# Nanobody variants against a plasmid stabilization protein

The starting design was a 119-residue nanobody that sat against a helical face of its target, a plasmid stabilization protein from Alphaproteobacteria, with CDR3 running alongside a neighbouring strand. All structures and binding outcomes here were predicted computationally, and none was measured.

Target: MTTPLPVIITPNAADDLTASWTYLRDRNPRAADEWLAGIRDTILDLGTMPEAHPIAPESREFDLAVRRALYGKATRWRIYFAVIDGAVRVLHVRHGRRSDWQP

Starting nanobody: EVQLVESGGGVVQPGGSLRLSCAASGSTSGIISMYWYRQAAGIERELIATISRRGDTKYVDSVKGRFTISRDNSENTMYLQMNSLRAEDTGLYYCAAFYVYLTDFGVYWGQGTLVTVSS

Backbone model:
């Protein structure tokens, strides 16, 4: 009904996506391709009702409402984003309880 | 959409050098990281070198010290300088790019360029 907000991948999130894909591809190319397709769909969907996603606990460390969406088997992937200047800005993509990714 | 075209492959003697190029065209501002992969006959395609958008490079052990990856952002071209070539370096060399622009992201592959190292 309403027009979705544009969704923008920030440089930090782009680095996260690249590192995650490289890591997954090294282990299982097919799984990496499936992951990439699925997380793309999840990220695109953030433009629709972005404020329905819960505020992430990490939001207290920033001047803005950082929200979190989940993706993947057992919802291991966390997508952090905020609505800034009329757009959804994807800030980070993280796996499970790891705070860093290997290339 | 991004297109990648490799060039610079050829036949060279052991100990020789080649410089591969990967020219990117299309919506190239979204290219984040670029890669060189190599495929020898009967073997799966293997990653051999990476270069990030910041210029950080990584190599597999078998090519360290002999191969140098670089990129020229003004020409949207990535290079692989291959020195001290060995017969085991023979194979089809592919470039790849991880692309991110706005909501669009994915991986693009080139068609490959053949490198043959033989006496």
């Amino acid at each position: 009904m309403t027009t979705p907000l544009p969704v923008i991948i920030t440089p930090n999130a782009a680095d996260d996506l690249t590192a995650s894909w490289t890591y997954l591809r090294d282990r299982n190319p097919r799984a990496a391709d499936e992951w990439l397709a699925g997380i793309r769909d999840t990220i695109l969907d953030l433009g629709t009702m972005p404020e329905a996603h819960p505020i992430a606990p990490e939001s207290r460390e920033f001047d803005l409402a950082v929200r979190r969406a989940l993706y993947g088997k057992a919802t291991r992937w966390r997508i952090y984003f905020a609505v800034i200047d009329g757009a959804v800005r994807v800030l980070h993509v993280r796996h499970g309880r790891r705070s860093d990714w290997q290339p | 959409e991004v297109q990648l075209v490799e060039s610079g492959g050829g036949v060279v003697q052991p100990g020789g050098s080649l410089r591969l190029s990967c020219a990117a065209s299309g919506s190239t501002s979204g290219i984040i990281s670029m890669y060189w992969y190599r495929q020898a006959a009967g073997i799966e395609r293997e990653l051999i070198a990476t270069i990030s958008r910041r210029g950080d490079t990584k190599y597999v052990d078998s090519v360290k010290g002999r191969f140098t990856i670089s990129r020229d952002n003004s020409e949207n071209t990535m290079y692989l300088q291959m020195n001290s070539l060995r017969a085991e370096d023979t194979g089809l060399y592919y470039c790849a790019a991880f692309y991110v622009y706005l909501t669009d992201f994915g991986v693009y592959w080139g068609q490959g360029t053949l490198v043959t190292v033989s006496s």

Numbering is sequential along each chain and follows no antibody scheme. In CDR3, Phe98 lay against the target's Leu17, Thr18, Trp21 and Leu36, and Phe105 against its Leu17, Leu36, Ile39, Arg40 and Ile43. From the same loop, Val100 met target Ile9 and Ala14, Thr103 met target Val7 and Leu44, and Val107 rested on target Trp21.

In CDR1, Ile32 touched target Ala14, and Tyr35 engaged target Trp21 and Thr22. Arg53 of CDR2 reached target Pro11 and Asp15, while framework Trp109 leaned on target Arg25. Each variant was built on the best design so far, the baseline, and compared with it.

1. The variant combining R53H, F105A and G106Q was predicted to bind less tightly than the starting design. Arg53 had formed a salt bridge with target Asp15, Phe105 had covered a largely hydrophobic patch, and Gly106 had grazed target Leu36 and Arg40. No reliable pose emerged. Losing the phenyl ring was a plausible cause, but the changes were not separated.

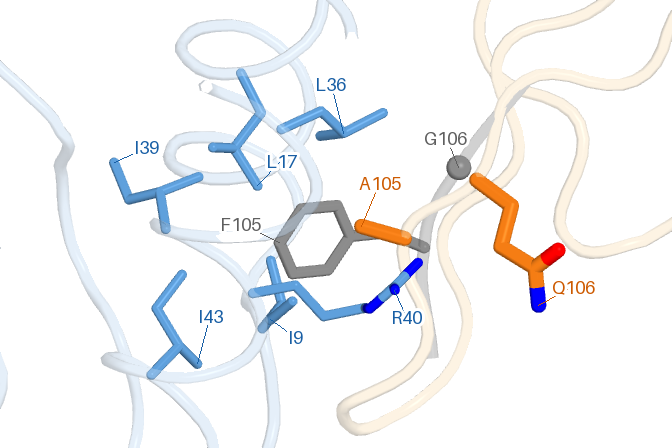
F105A and G106Q near target Leu17, Leu36, Arg40 and Ile43, with old side chains gray, new ones orange and target residues blue. Here and below, any dashes link polar atoms that lie close in one sampled model; the text counts only contacts that most of the models share.

2. Introducing I32L, V100F and V107F sharply lowered predicted binding. The original side chains had rested on the target's Ala14, Ile9 and Trp21, and the variant could not be placed with confidence. The added rings may have crowded the interface, though no single change could be blamed.

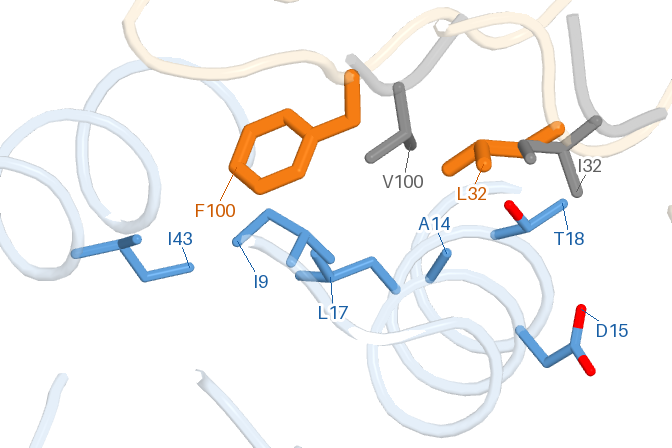
V100F and I32L near target Ile9, Ala14, Leu17 and Thr18.

3. The T103A variant gained a great deal of predicted affinity and became the baseline. Thr103 had touched target Val7 and Leu44 and made a backbone hydrogen bond with Val7. In this model alanine kept only the Val7 packing, while framework Tyr37 came against target Arg25. Perhaps removing a branched, polar side chain let the nanobody settle more comfortably, since the local contacts alone did not explain so large a gain.

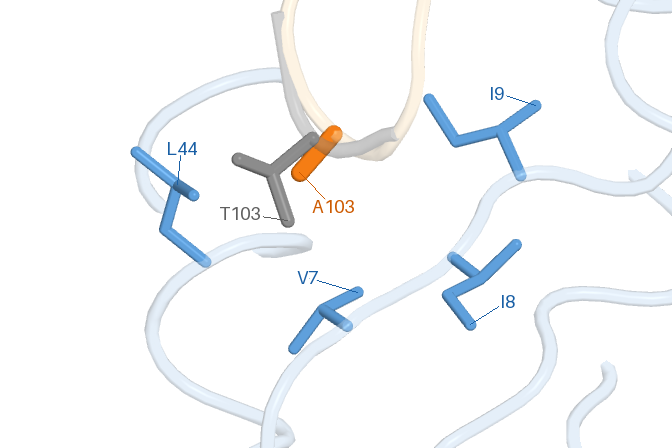
T103A beside target Val7, Ile8, Ile9 and Leu44.

4. The model indicated that F98M weakened the interface. Methionine still reached target Thr18 and Trp21 but lost Leu17 and Leu36, and a new contact between binder Ala103 and target Leu44 did not compensate. A flexible chain probably filled this hydrophobic site less completely than the broad ring.

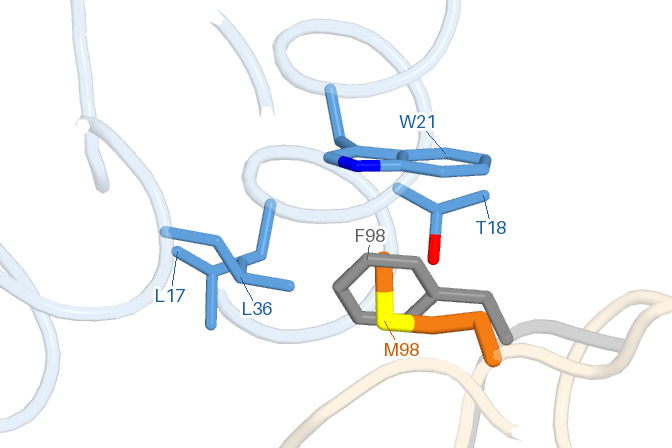
F98M among target Leu17, Thr18, Trp21 and Leu36.

5. My read on F98A, from the prediction, was a large loss of affinity. A methyl group could hardly span the target's Leu17, Thr18, Trp21 and Leu36 as phenylalanine had, and the model found no convincing pose. This suggested that the ring anchored the loop.

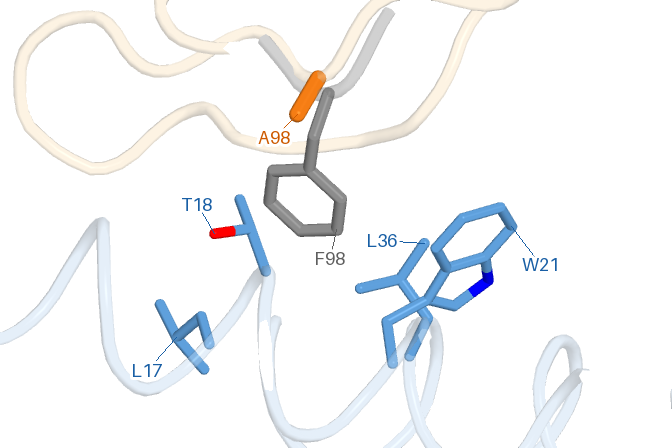
F98A with target Leu17, Thr18, Trp21 and Leu36.

6. Given R53H alone, the binder was expected to bind about as well as before, and Arg53 stayed. Its salt bridge to target Asp15 gave way to a glancing histidine contact, so that charge pair apparently contributed little. This also pointed toward F105A, G106Q or both as the trouble in the first variant.

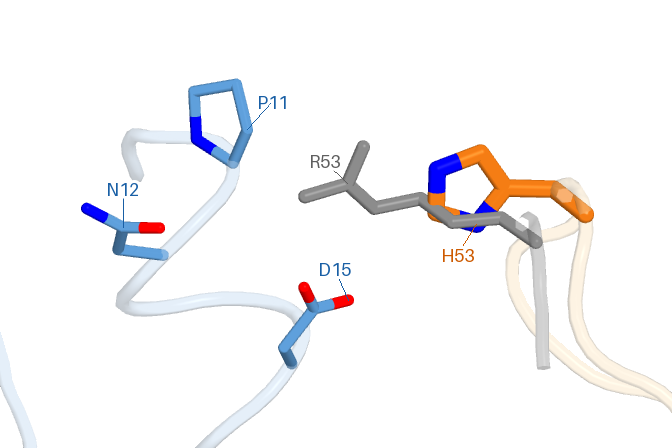
R53H near target Pro11, Asn12 and Asp15.

7. The complex with the Y35N variant was predicted to be less tight than the baseline's. Tyr35 had packed against target Trp21 and hydrogen-bonded to target Thr22, whereas asparagine made no persistent contact. It was presumably too short to do either job.

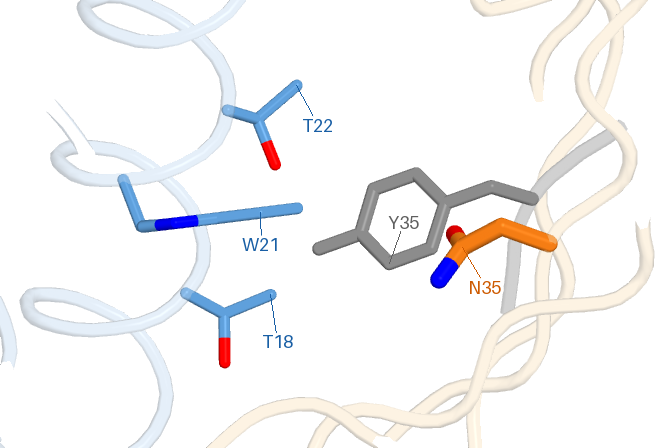
Y35N near target Thr18, Trp21 and Thr22.

8. Introducing I32N, L102R and D104E raised predicted binding, and all three were carried forward. Where Ile32 had simply touched target Ala14, Asn32 hydrogen-bonded to target Asp15 and Thr18 and packed against the latter. Arg102 preserved leucine's backbone hydrogen bond with target Ile9, while Glu104 only brushed target Arg40, with which aspartate had formed a salt bridge. The new CDR1 hydrogen bonds offered an attractive explanation, but this variant did not isolate them.

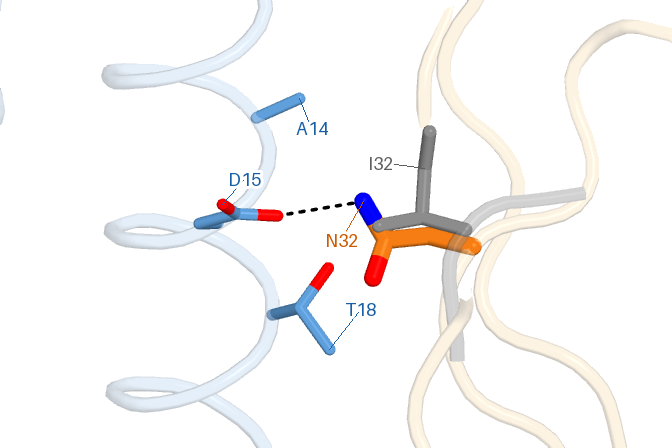
I32N beside target Ala14, Asp15 and Thr18.

9. The A103Y variant lost predicted affinity. Tyrosine kept the packing against target Val7 and reached target Leu44, but the backbone hydrogen bond that Ala103 made with Val7 in this baseline disappeared. As with threonine, a larger side chain seemed to fit poorly beside the target strand.

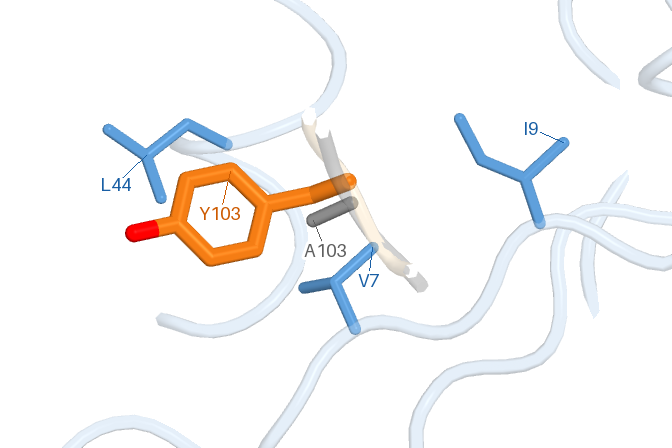
A103Y beside target Val7, Ile9 and Leu44.

10. In the model, N32H weakened the interface. Histidine retained a hydrogen bond to target Asp15 and touched target Ala14, but gave up both the hydrogen bond and the packing with target Thr18. The compact amide seemed better shaped to bridge these polar residues on the helix.

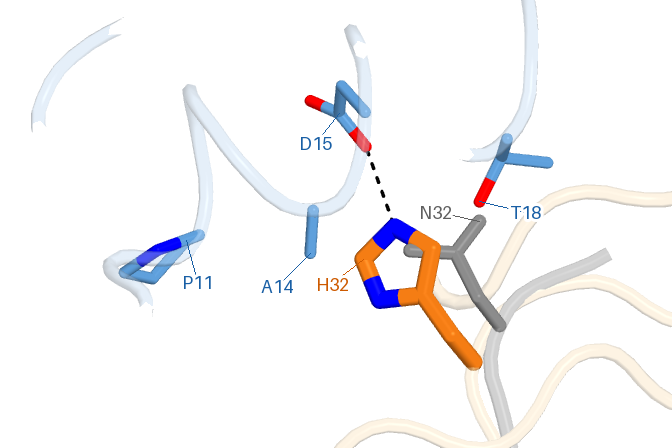
N32H near target Pro11, Ala14, Asp15 and Thr18.

11. I read the prediction for F98Y as a large loss of affinity. Tyrosine met the same target residues as phenylalanine, but binder Tyr35 lost its packing against target Thr22, and binder Trp109 came away from target Trp21 and Arg25. Accommodating a hydroxyl in a mostly nonpolar site may have been costly and shifted the surrounding interface.

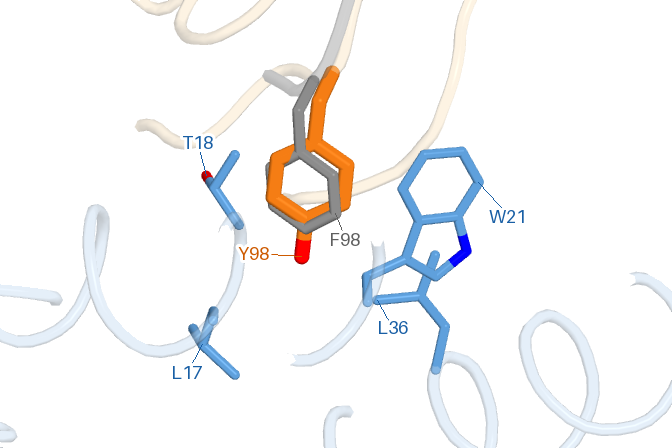
F98Y among target Leu17, Thr18, Trp21 and Leu36.

12. With E104Y, the binder was expected to bind much as before, and Glu104 was retained. Glutamate had only skimmed target Arg40, and tyrosine found no lasting partner, so this side chain probably mattered little.

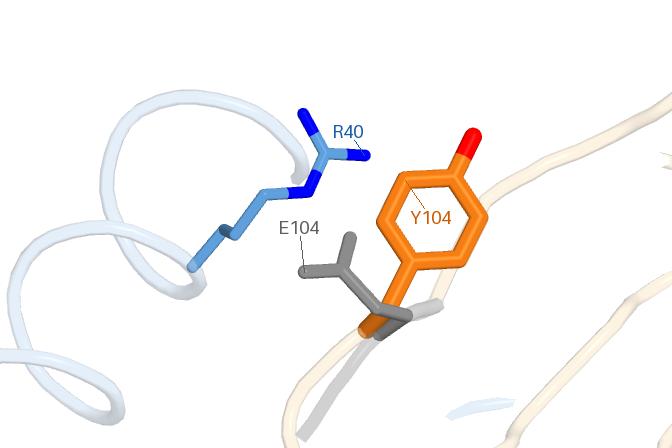
E104Y with target Arg40.

13. The S33A variant was predicted to form a tighter complex and became the baseline. Serine and alanine alike made only marginal contact with target Thr18. Next door, however, binder Asn32 traded its packing against Thr18 for packing against target Ala14 and a hydrogen bond to that residue's backbone. The benefit was probably indirect, through the seating of CDR1.

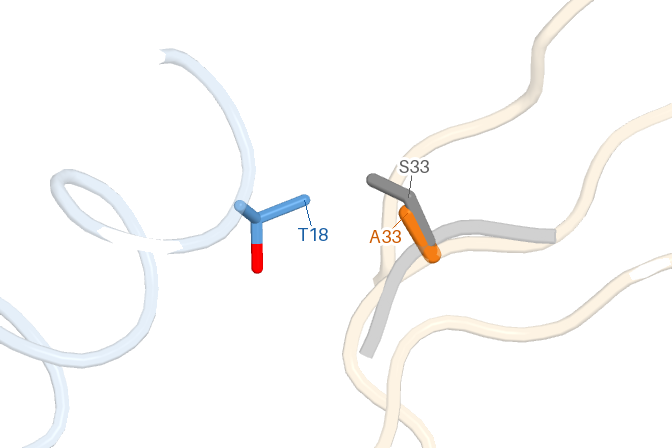
S33A beside target Thr18.

14. Introducing N32V, F98V and R102S greatly lowered predicted binding. Val32 touched target Thr18 but could not make asparagine's hydrogen bonds, and Val98 fell short of target Leu17 and Leu36. Ser102 kept the backbone bond with target Ile9 and added a hydrogen bond to the backbone of target Val7. Meanwhile binder Phe105 left the target's Ile9, Arg40 and Ile43 and picked up its Trp35. Earlier variants made the changes at 98 and 32 the likelier culprits, without apportioning the loss.

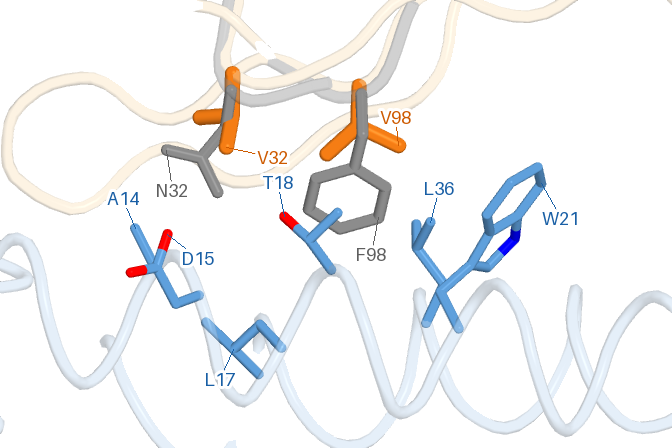
F98V and N32V near target Ala14, Asp15, Leu17, Thr18, Trp21 and Leu36.

15. The R102Y variant roughly kept the baseline's predicted affinity and was not adopted. Both residues made the same backbone hydrogen bond with target Ile9, an interaction that asks little of the side chain.

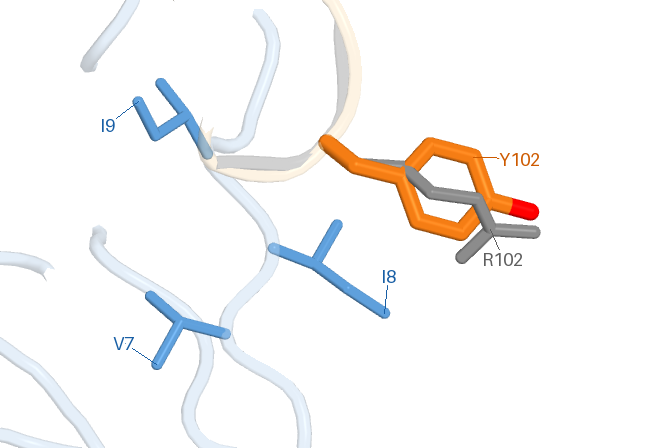
R102Y alongside target Val7, Ile8 and Ile9.

16. According to the model, F98G weakened the interface severely. The ring's packing dwindled to a faint contact with target Thr18, and binder Asn32 lost its bond to the backbone of target Ala14. New contacts from binder Asn32 and Tyr35 to target Thr18, and from binder Arg53 to target Pro11, apparently could not offset an empty hydrophobic site.

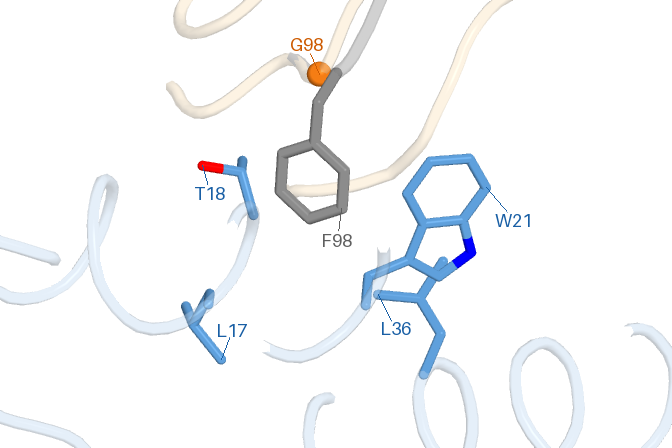
F98G among target Leu17, Thr18, Trp21 and Leu36.

17. My read on A103G was no real difference in predicted affinity, and Ala103 remained. Glycine lost the packing against target Val7 but kept the backbone hydrogen bond. Alanine's advantage therefore probably lay more in being small than in its methyl contact.

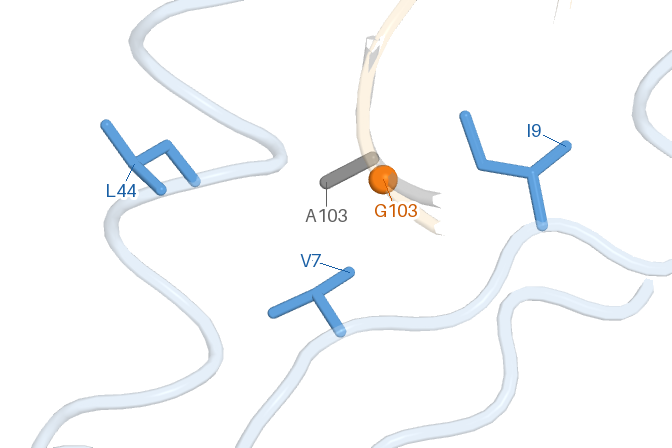
A103G beside target Val7, Ile9 and Leu44.

The best design overall was variant 13, carrying I32N, S33A, L102R, T103A and D104E. It was predicted to bind far better than the start, with a confidently modelled interface in which Glu104 did form a salt bridge with target Arg40.

Final nanobody: EVQLVESGGGVVQPGGSLRLSCAASGSTSGINAMYWYRQAAGIERELIATISRRGDTKYVDSVKGRFTISRDNSENTMYLQMNSLRAEDTGLYYCAAFYVYRAEFGVYWGQGTLVTVSS

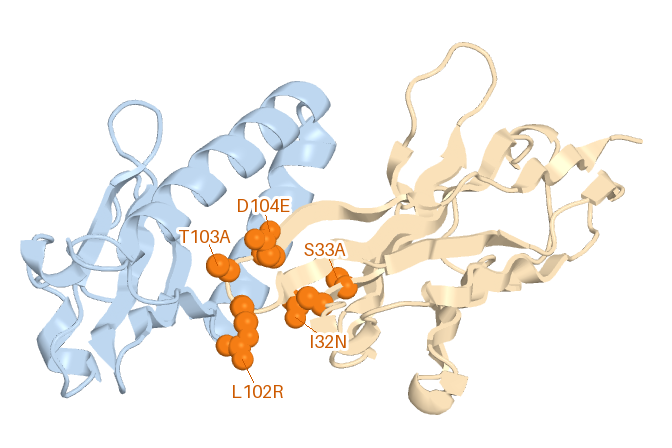
The whole final complex, with the target pale blue, the binder pale orange and side chains that differ from the start as orange spheres.

Against this target, the predictions favored a hydrophobic CDR3 centre, above all phenylalanine at binder position 98 against target Leu17, Thr18, Trp21 and Leu36. Binder Phe105, Val100 and Val107 extended that surface, although they were changed only in combinations. In CDR1, the preference was for tyrosine at 35 to reach target Trp21 and Thr22, asparagine at 32 to bridge target Asp15 and Thr18, and alanine at 33.

Along the target strand, the predictions favored backbone pairing through binder positions 102 and 103, with alanine or glycine at 103. Binder positions 53, 102 and 104 tolerated the single changes tried. What the predictions argued against was shrinking or hydroxylating the ring at 98, shortening Tyr35, giving up the amide at 32, and placing threonine or a bulky ring at 103.